# Side-chain swaps in a minibinder against a DUF4174 domain-containing protein

The target is a DUF4174 domain-containing protein from an unclassified Tenacibaculum.

Target sequence: MKNTVLIILFLAGIHQMFSQELDLPEYEWKNRVVLIITNGNSSLRKQQLYELHSSLREFEERKLAFFEIQPQRYRRISLKLKTENQDNWIYSEQPYEKYKSKKSKFKVLLIGLDGGIKNKRTKKIFTQKELFSIIDGMPMRRRELKRNH

Starting binder sequence: DEEEEIEEIKQIISRLLNEIMRILKIMFISGDVSKKAISLLNKAINYLVDFLKAVSKNLSEEDKEEIIEKFVVKVRILELDLEDLEDEIRKKR

Co-folded model of the target and the binder:
Amino acid sequence: MKNTVLIILFLAGIHQMFSQELDLPEYEWKNRVVLIITNGNSSLRKQQLYELHSSLREFEERKLAFFEIQPQRYRRISLKLKTENQDNWIYSEQPYEKYKSKKSKFKVLLIGLDGGIKNKRTKKIFTQKELFSIIDGMPMRRRELKRNH
Amino acid sequence: DEEEEIEEIKQIISRLLNEIMRILKIMFISGDVSKKAISLLNKAINYLVDFLKAVSKNLSEEDKEEIIEKFVVKVRILELDLEDLEDEIRKKR
Repeated sequence: MKNTVLIILFLAGIHQMFSQELDLPEYEWKNRVVLIITNGNSSLRKQQLYELHSSLREFEERKLAFFEIQPQRYRRISLKLKTENQDNWIYSEQPYEKYKSKKSKFKVLLIGLDGGIKNKRTKKIFTQKELFSIIDGMPMRRRELKRNH
Repeated sequence: DEEEEIEEIKQIISRLLNEIMRILKIMFISGDVSKKAISLLNKAINYLVDFLKAVSKNLSEEDKEEIIEKFVVKVRILELDLEDLEDEIRKKR
């Protein structure tokens, strides 16, 4: 009994040490997720970020969570202005190494509520119109719209 | 609600003032008086002035919400550009 509790506490401590990594299952059935994976300050990176910031309310209504991922850091992009540590970088190589493109310095992934990758881009951005069209065609999105009627 | 709206207005003003101060620190401390730094400073000042003029008008709640949403976007985009400038200066060292 005592040894089992100590092992469980030790394993919980190890898990807590790795909790700074991006864990997409945490968002399953809560958010649709967009990952913006970049290496360097490309024109596509700026365009994609500008596109997301132009329609924050509409993305929030569709339950979107946005993450910017770079080789050694990542952050969640908040959809509302707040006074506090909004959009602070988390320093970790894990998300970039997991999701990077071998050939491109720019990649965007759209992940549905079920955690499945629904679409990706490496050579152009997703416009807000494209994101709305893809999301609004998803089965779970159609159910959301029915409940609100 | 009215309290949330007032808070959003305060946040836009506070963030724009902070952006102006950050740009001035770059220009003053690092000595970088580049065209990019001057351009961002002018943009931040113009956004602050334009926002203050817009919210000081006698507006409907619908018009006020539209202005707030518009300037939240402007503030965030400006912060991205400022972040890029700060990164560029850091690399030169």

All structures and binding outcomes here are computational predictions, and none has been measured.

1. The binder mutant E69D/R76F has lower predicted affinity than the starting design, which is kept. Binder E69 formed a salt bridge with target R57, while binder R76 lay against target H53 and L56, hydrogen-bonded to the backbone of S78 and K80, and paired with D87. Phenylalanine cannot make those polar links, but the mutant cannot be placed reliably, so neither swap can be singled out.

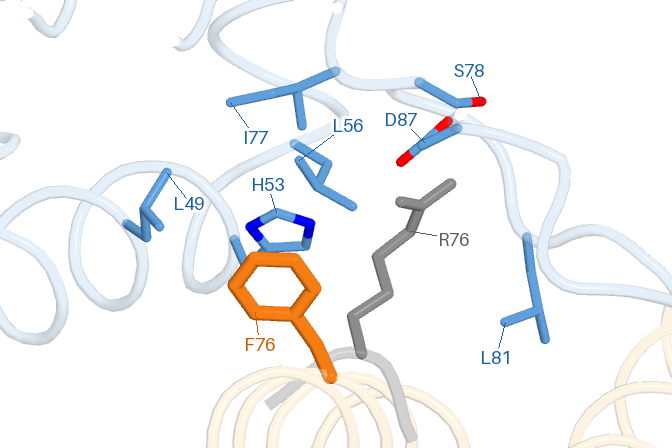
R76F near target H53, L56, S78 and D87, with the old side chain gray, the new one orange and target residues blue. The close-ups each come from a single predicted structure, whose polar contacts are dashed; the discussion ignores those that don't recur across predictions.

2. E7S/R15N/I77F/D84M underperforms badly in silico and is dropped. Binder E7 had no lasting contact, but R15 hydrogen-bonded to target Q86, I77 rested on target Y50, and D84 paired with target R45 and K46. Removing an acid from beside those positive residues is a plausible cost, though the mutant's position is too uncertain to tell.

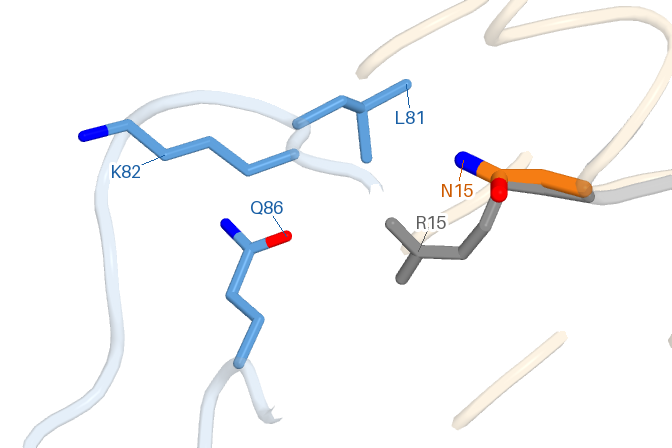
R15N overlaid on the earlier design's pose, near target L81, K82 and Q86.

3. With Q11N/V72I/R76H/I77D, predicted affinity is far lower, and the starting design stays. Binder Q11 only grazed the target's L81–T83 loop, and V72 touched target L81. Histidine lacks the reach and dependable charge of binder R76, and aspartate puts a charge where binder I77 met the ring of target Y50. Either could hurt, but no trustworthy complex emerges.

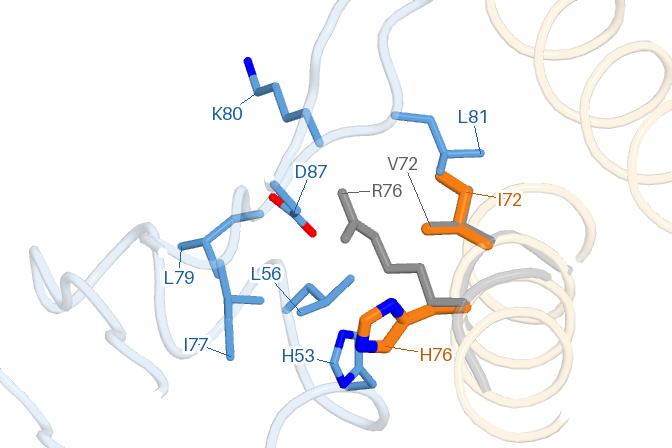
R76H and V72I overlaid on the earlier design's pose, near target H53, L56, L81 and D87.

4. R15Y/L80Y outperforms the starting design in silico and becomes the best design so far. Binder Y15 trades arginine's hydrogen bond to target Q86 for packing against L81 and Q86. Binder L80 touched target L49 and Y50, whereas Y80 touches L49 and H53 and hydrogen-bonds to H53. Tyrosine may suit this spot because it offers both a broad ring and a polar tip, although the two swaps share the credit. Nearby, binder V73 gains contact with target Y50, and V75 with target L81.

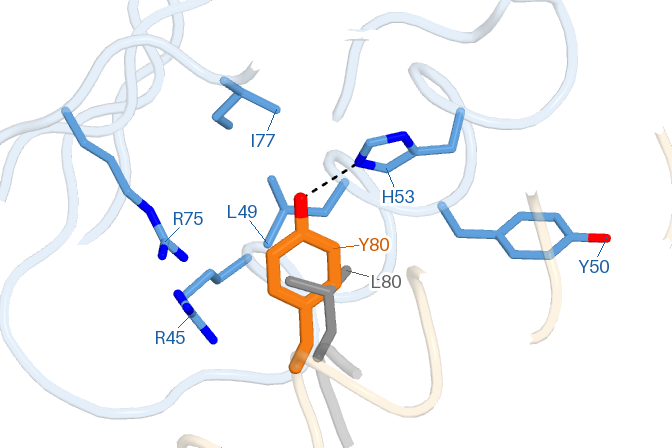
L80Y among target L49, Y50 and H53.

5. F28E/E69D is predicted to be helpful, and both swaps are carried forward. Binder E69 no longer holds a steady contact in the best design so far, but the shorter D69 bridges to target R57, and binder E65 now lies against that arginine too. Position 28 stays off the interface. Better pairing with R57 is a reasonable explanation, though E69D also appeared in mutant 1, with a different partner and background.

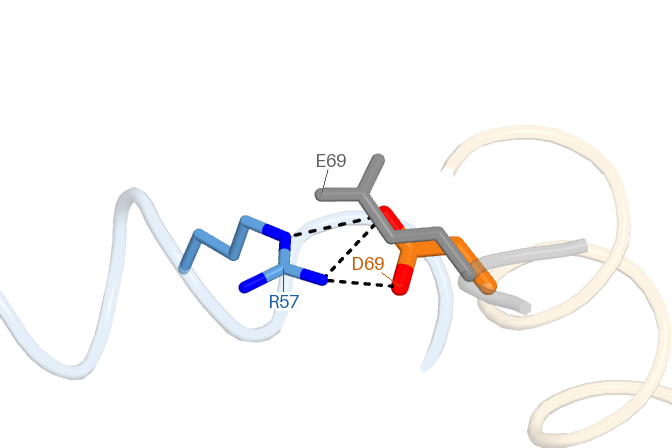
E69D beside target R57.

6. Predicted affinity is lower for E65Q/R76F, so neither swap is kept. Neutral binder Q65 loses glutamate's salt bridge and packing with target R57. Binder F76 settles against target H53, L79, K80 and L81, but gives up arginine's links to the target's S78 backbone and D87. The ring evidently finds room, so the loss may come from the missing charged pairs at either position.

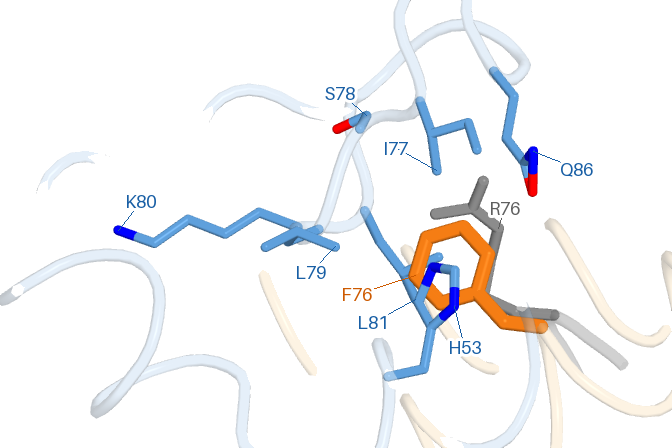
R76F among target H53, L79, K80 and L81.

7. Q11L/I12V/Y15N/K53I is predicted to be very harmful and is set aside. Binder L11 touches target L81 as well as T83, while the smaller V12 draws back from L81. Binder N15 keeps contact with target L81 and trades Q86 for a hydrogen bond to the K82 backbone. Binder position 53 makes no contact either way. These modest shifts do not readily explain so large a drop.

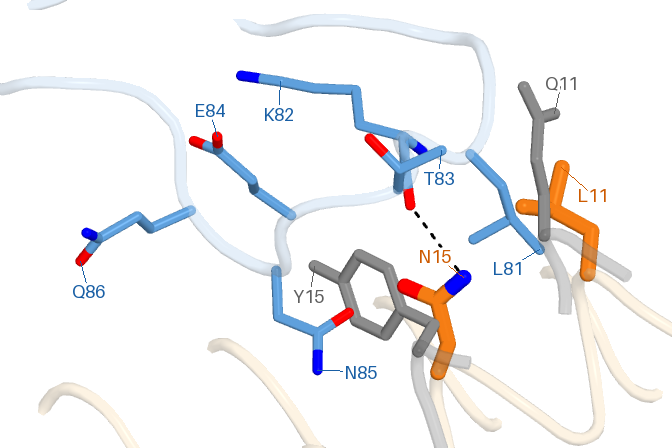
Y15N and Q11L along target L81, K82, T83 and Q86.

8. R76H/E83Q underperforms the best design so far by a wide margin in silico and is discarded. Binder R76 paired with target D87, and binder E83 with target R75. Glutamine is neutral and histidine usually is, so both salt bridges would probably be lost. This remains an inference, since the mutant has no dependable placement.

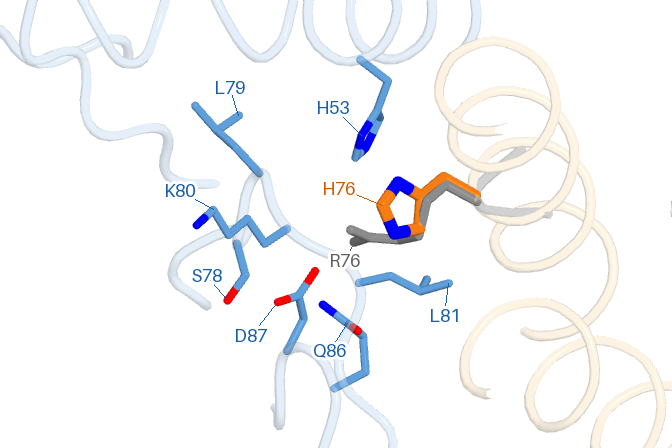
R76H overlaid on the earlier design's pose, near target H53, S78, Q86 and D87.

9. For Y15N/V72T/R76F/I77M, predicted affinity is higher, making this the best design so far. Binder N15 hydrogen-bonds to the target K82 backbone, T72 meets target L81, and F76 sits against target H53, L79, K80 and L81. The flexible binder M77 keeps isoleucine's contact with target Y50 and also reaches K46. Y15N and R76F both appeared in weaker mutants, so their company seems to matter. Unlike mutant 6, this one retains binder E65.

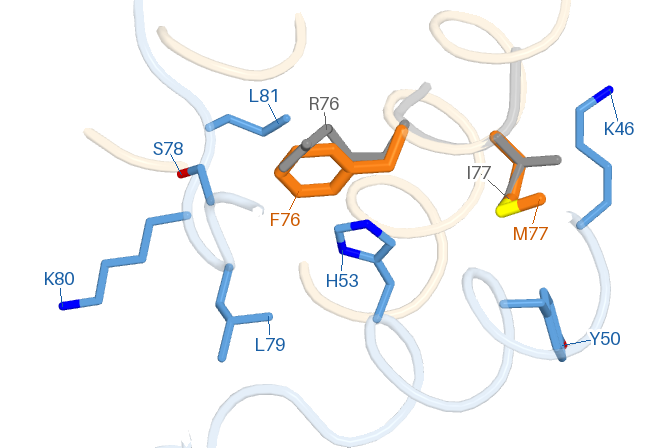
R76F and I77M with target K46, Y50, H53, L79, K80 and L81.

10. S30A/D32P/D63E is predicted to be harmless but brings no gain, and is not adopted. None of these binder positions holds on to the target before or after, which fits the unchanged outcome.

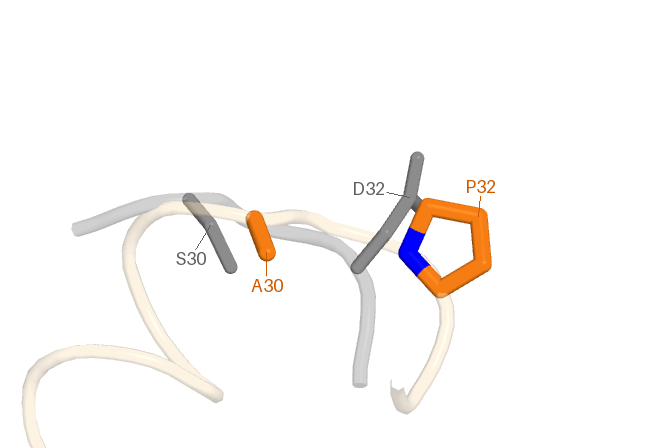
S30A and D32P, with no target residue close enough to draw.

11. K43Q/V49I/E79K outperforms the best design so far in silico and takes its place. Binder positions 43 and 49 stay away from the target. Binder E79 had no stable contact, whereas the long side chain of K79 lies against target Q86. Binder F76 also reaches Q86, and Q11 gains a hydrogen bond to target T83, while I12 loosens from target L81. A closer fit to this target loop may explain the gain, but no swap is isolated.

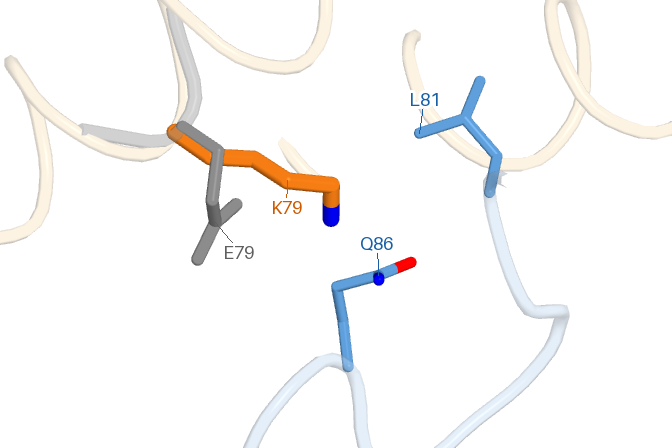
E79K near target L81 and Q86.

12. Q11L/I12V leaves predicted affinity about the same and is not carried forward. Binder L11 still leans on target T83 but cannot make glutamine's hydrogen bonds to it, so those bonds appear dispensable. Binder position 12 only brushes target L81 with either side chain.

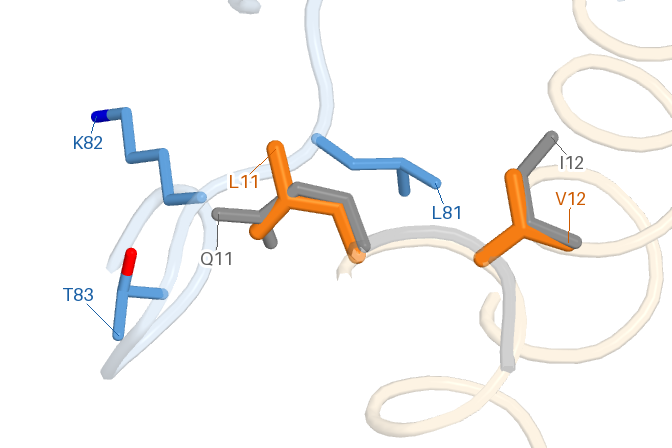
Q11L and I12V beside target L81, K82 and T83.

13. Q11L/I68V performs about as well as the best design so far in silico, and that design stays. Binder L11 again gives up the hydrogen bonds, this time resting on target K82 and T83, while binder position 68 remains out of contact. Packing seems to be enough at position 11.

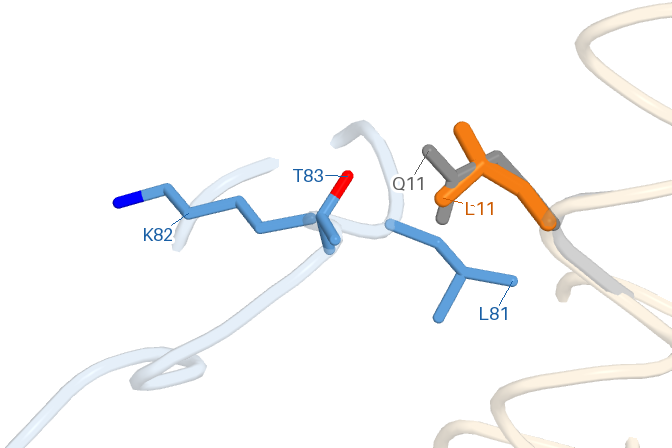
Q11L beside target L81, K82 and T83.

14. I13L/L41I is predicted to be harmless, with no benefit, and is left behind. Each swap exchanges one hydrophobic isomer for the other at a binder position that does not engage the target.

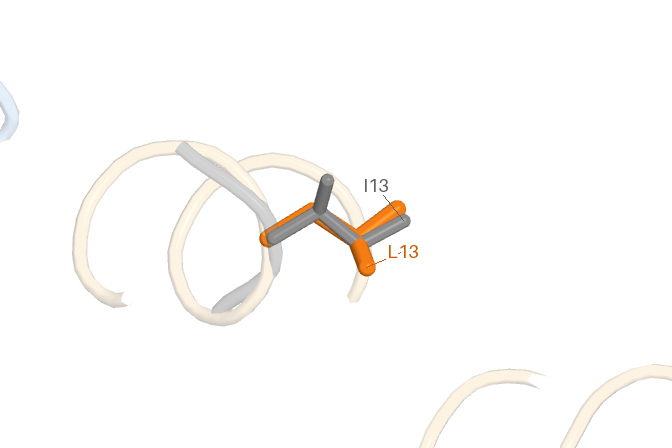
I13L, with no target residue near enough to show.

15. Predicted affinity is much lower with V75E/Y80M, which is dropped. Binder V75 touched target L81, a hydrophobic neighbor poorly suited to glutamate. Binder Y80 spanned target K46, L49 and H53, and methionine has neither its ring nor the hydroxyl that bonds to H53. Both swaps could contribute, but the mutant's position on the target is unresolved.

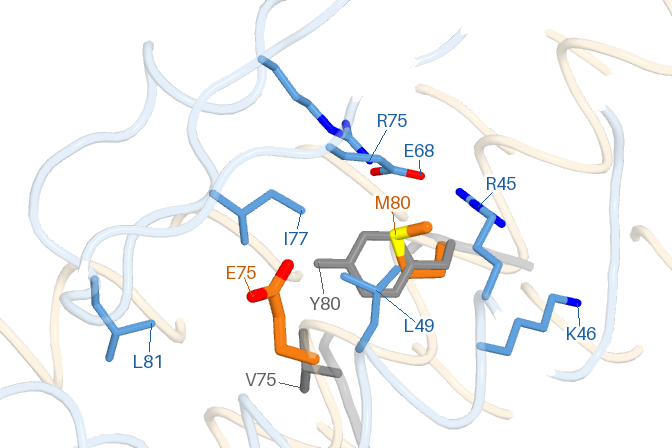
Y80M and V75E overlaid with target K46, L49 and L81.

16. D1G/A44I makes no appreciable difference to predicted affinity, so the best design so far stands. Neither the binder's first residue nor position 44, in its second helix, makes a lasting target contact in either form.

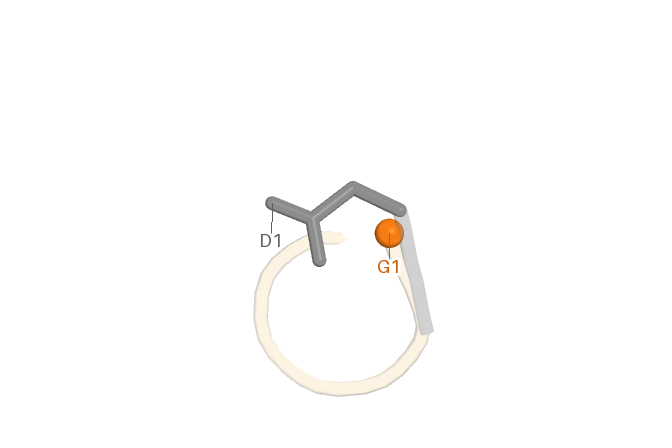
D1G, with no target residue within drawing range.

17. N18I/F76W/Y80F is predicted to be strongly harmful and is not kept. Binder I18 loses asparagine's faint touch on target T83. The bulkier binder W76 gains target S78 but loses L79 and Q86, and binder F80 loses target K46 and the hydrogen bond to H53. Binder V73, K79 and E83 also lose links to target H53, Q86 and W89, respectively, although binder E8 gains a salt bridge to target R57. The larger ring and the missing hydroxyl may together unsettle the fit.

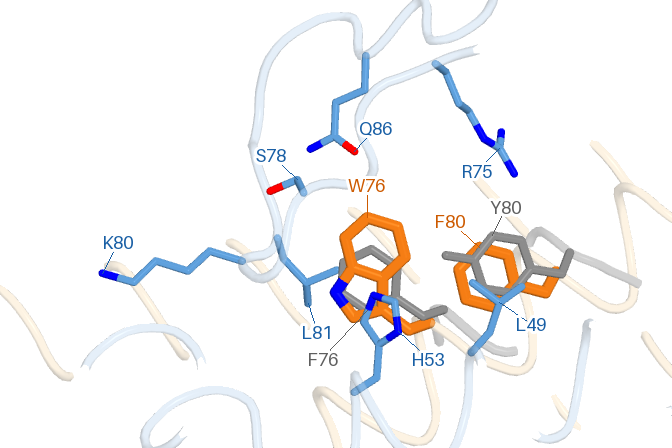
F76W and Y80F among target L49, H53, S78, K80 and L81.

18. E8R/V73L/Y80M/E83M underperforms severely in silico and is also dropped. Binder E8 lay at the fringe of target R57, which could repel an arginine, and V73 fitted against target Y50 and H53. The methionines remove binder Y80's hydroxyl and binder E83's charge, which paired with target R45 and R75. With no credible complex predicted, the blame cannot be divided.

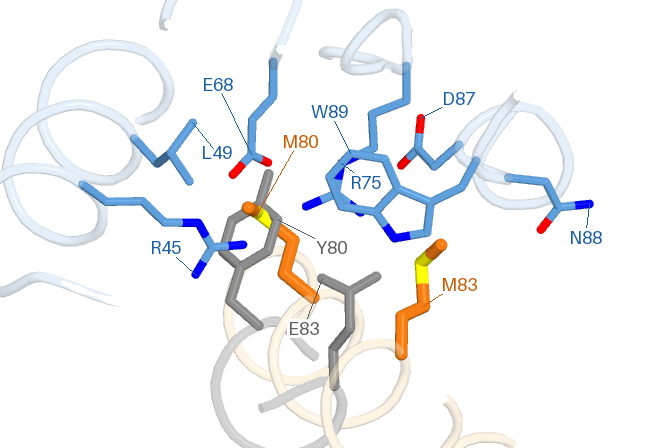
Y80M and E83M with target R45, L49, R75 and W89.

The best design overall is mutant 11, whose predicted affinity is far higher than the starting design's and whose interface is modelled with confidence. It carries R15N/F28E/K43Q/V49I/E69D/V72T/R76F/I77M/E79K/L80Y.

Final binder sequence: DEEEEIEEIKQIISNLLNEIMRILKIMEISGDVSKKAISLLNQAINYLIDFLKAVSKNLSEEDKEEIIDKFTVKVFMLKYDLEDLEDEIRKKR

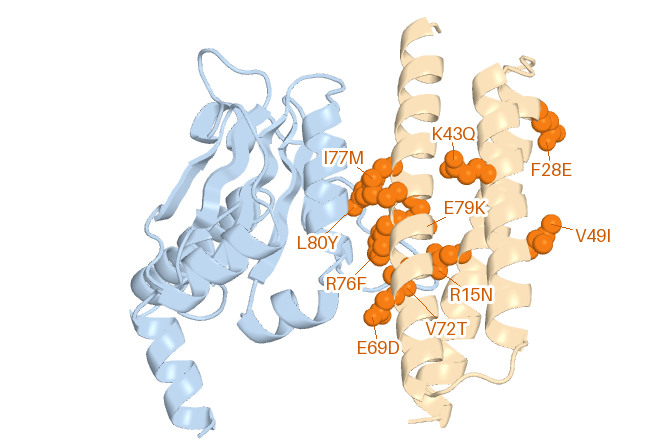
The whole final complex, with the target pale blue, the binder pale orange and side chains that differ from the start as orange spheres.

The predictions favor a binder whose third helix carries most of the interface, with a largely nonpolar center and acids at both ends. In the center, they favor binder Y80 against target K46, L49 and H53, with its hydroxyl bonded to H53, and binder F76 against target H53 and the L79–L81 loop. Phenylalanine at 76 is favored only in the right company. Around these rings, compact binder T72 and V75 meet target L81, V73 and M77 cover target Y50, and K79 reaches target Q86.

At one end, binder E65 and D69 pair with target R57. At the other, binder D81, E83, D84 and D87 meet the positive patch of target R45, K46, R73 and R75. From the first helix, binder N15 bonds to the target K82 backbone, and position 11 accepts glutamine or leucine against target T83.

The predictions disfavor mutants that neutralize binder E65, E83 or D84, put an acid at 75 or 77, replace Y80 with methionine or phenylalanine, or place histidine or tryptophan at 76. Each of these came with other swaps, so they are cautions rather than isolated effects. Mutants changed only away from the interface leave predicted affinity about where it was.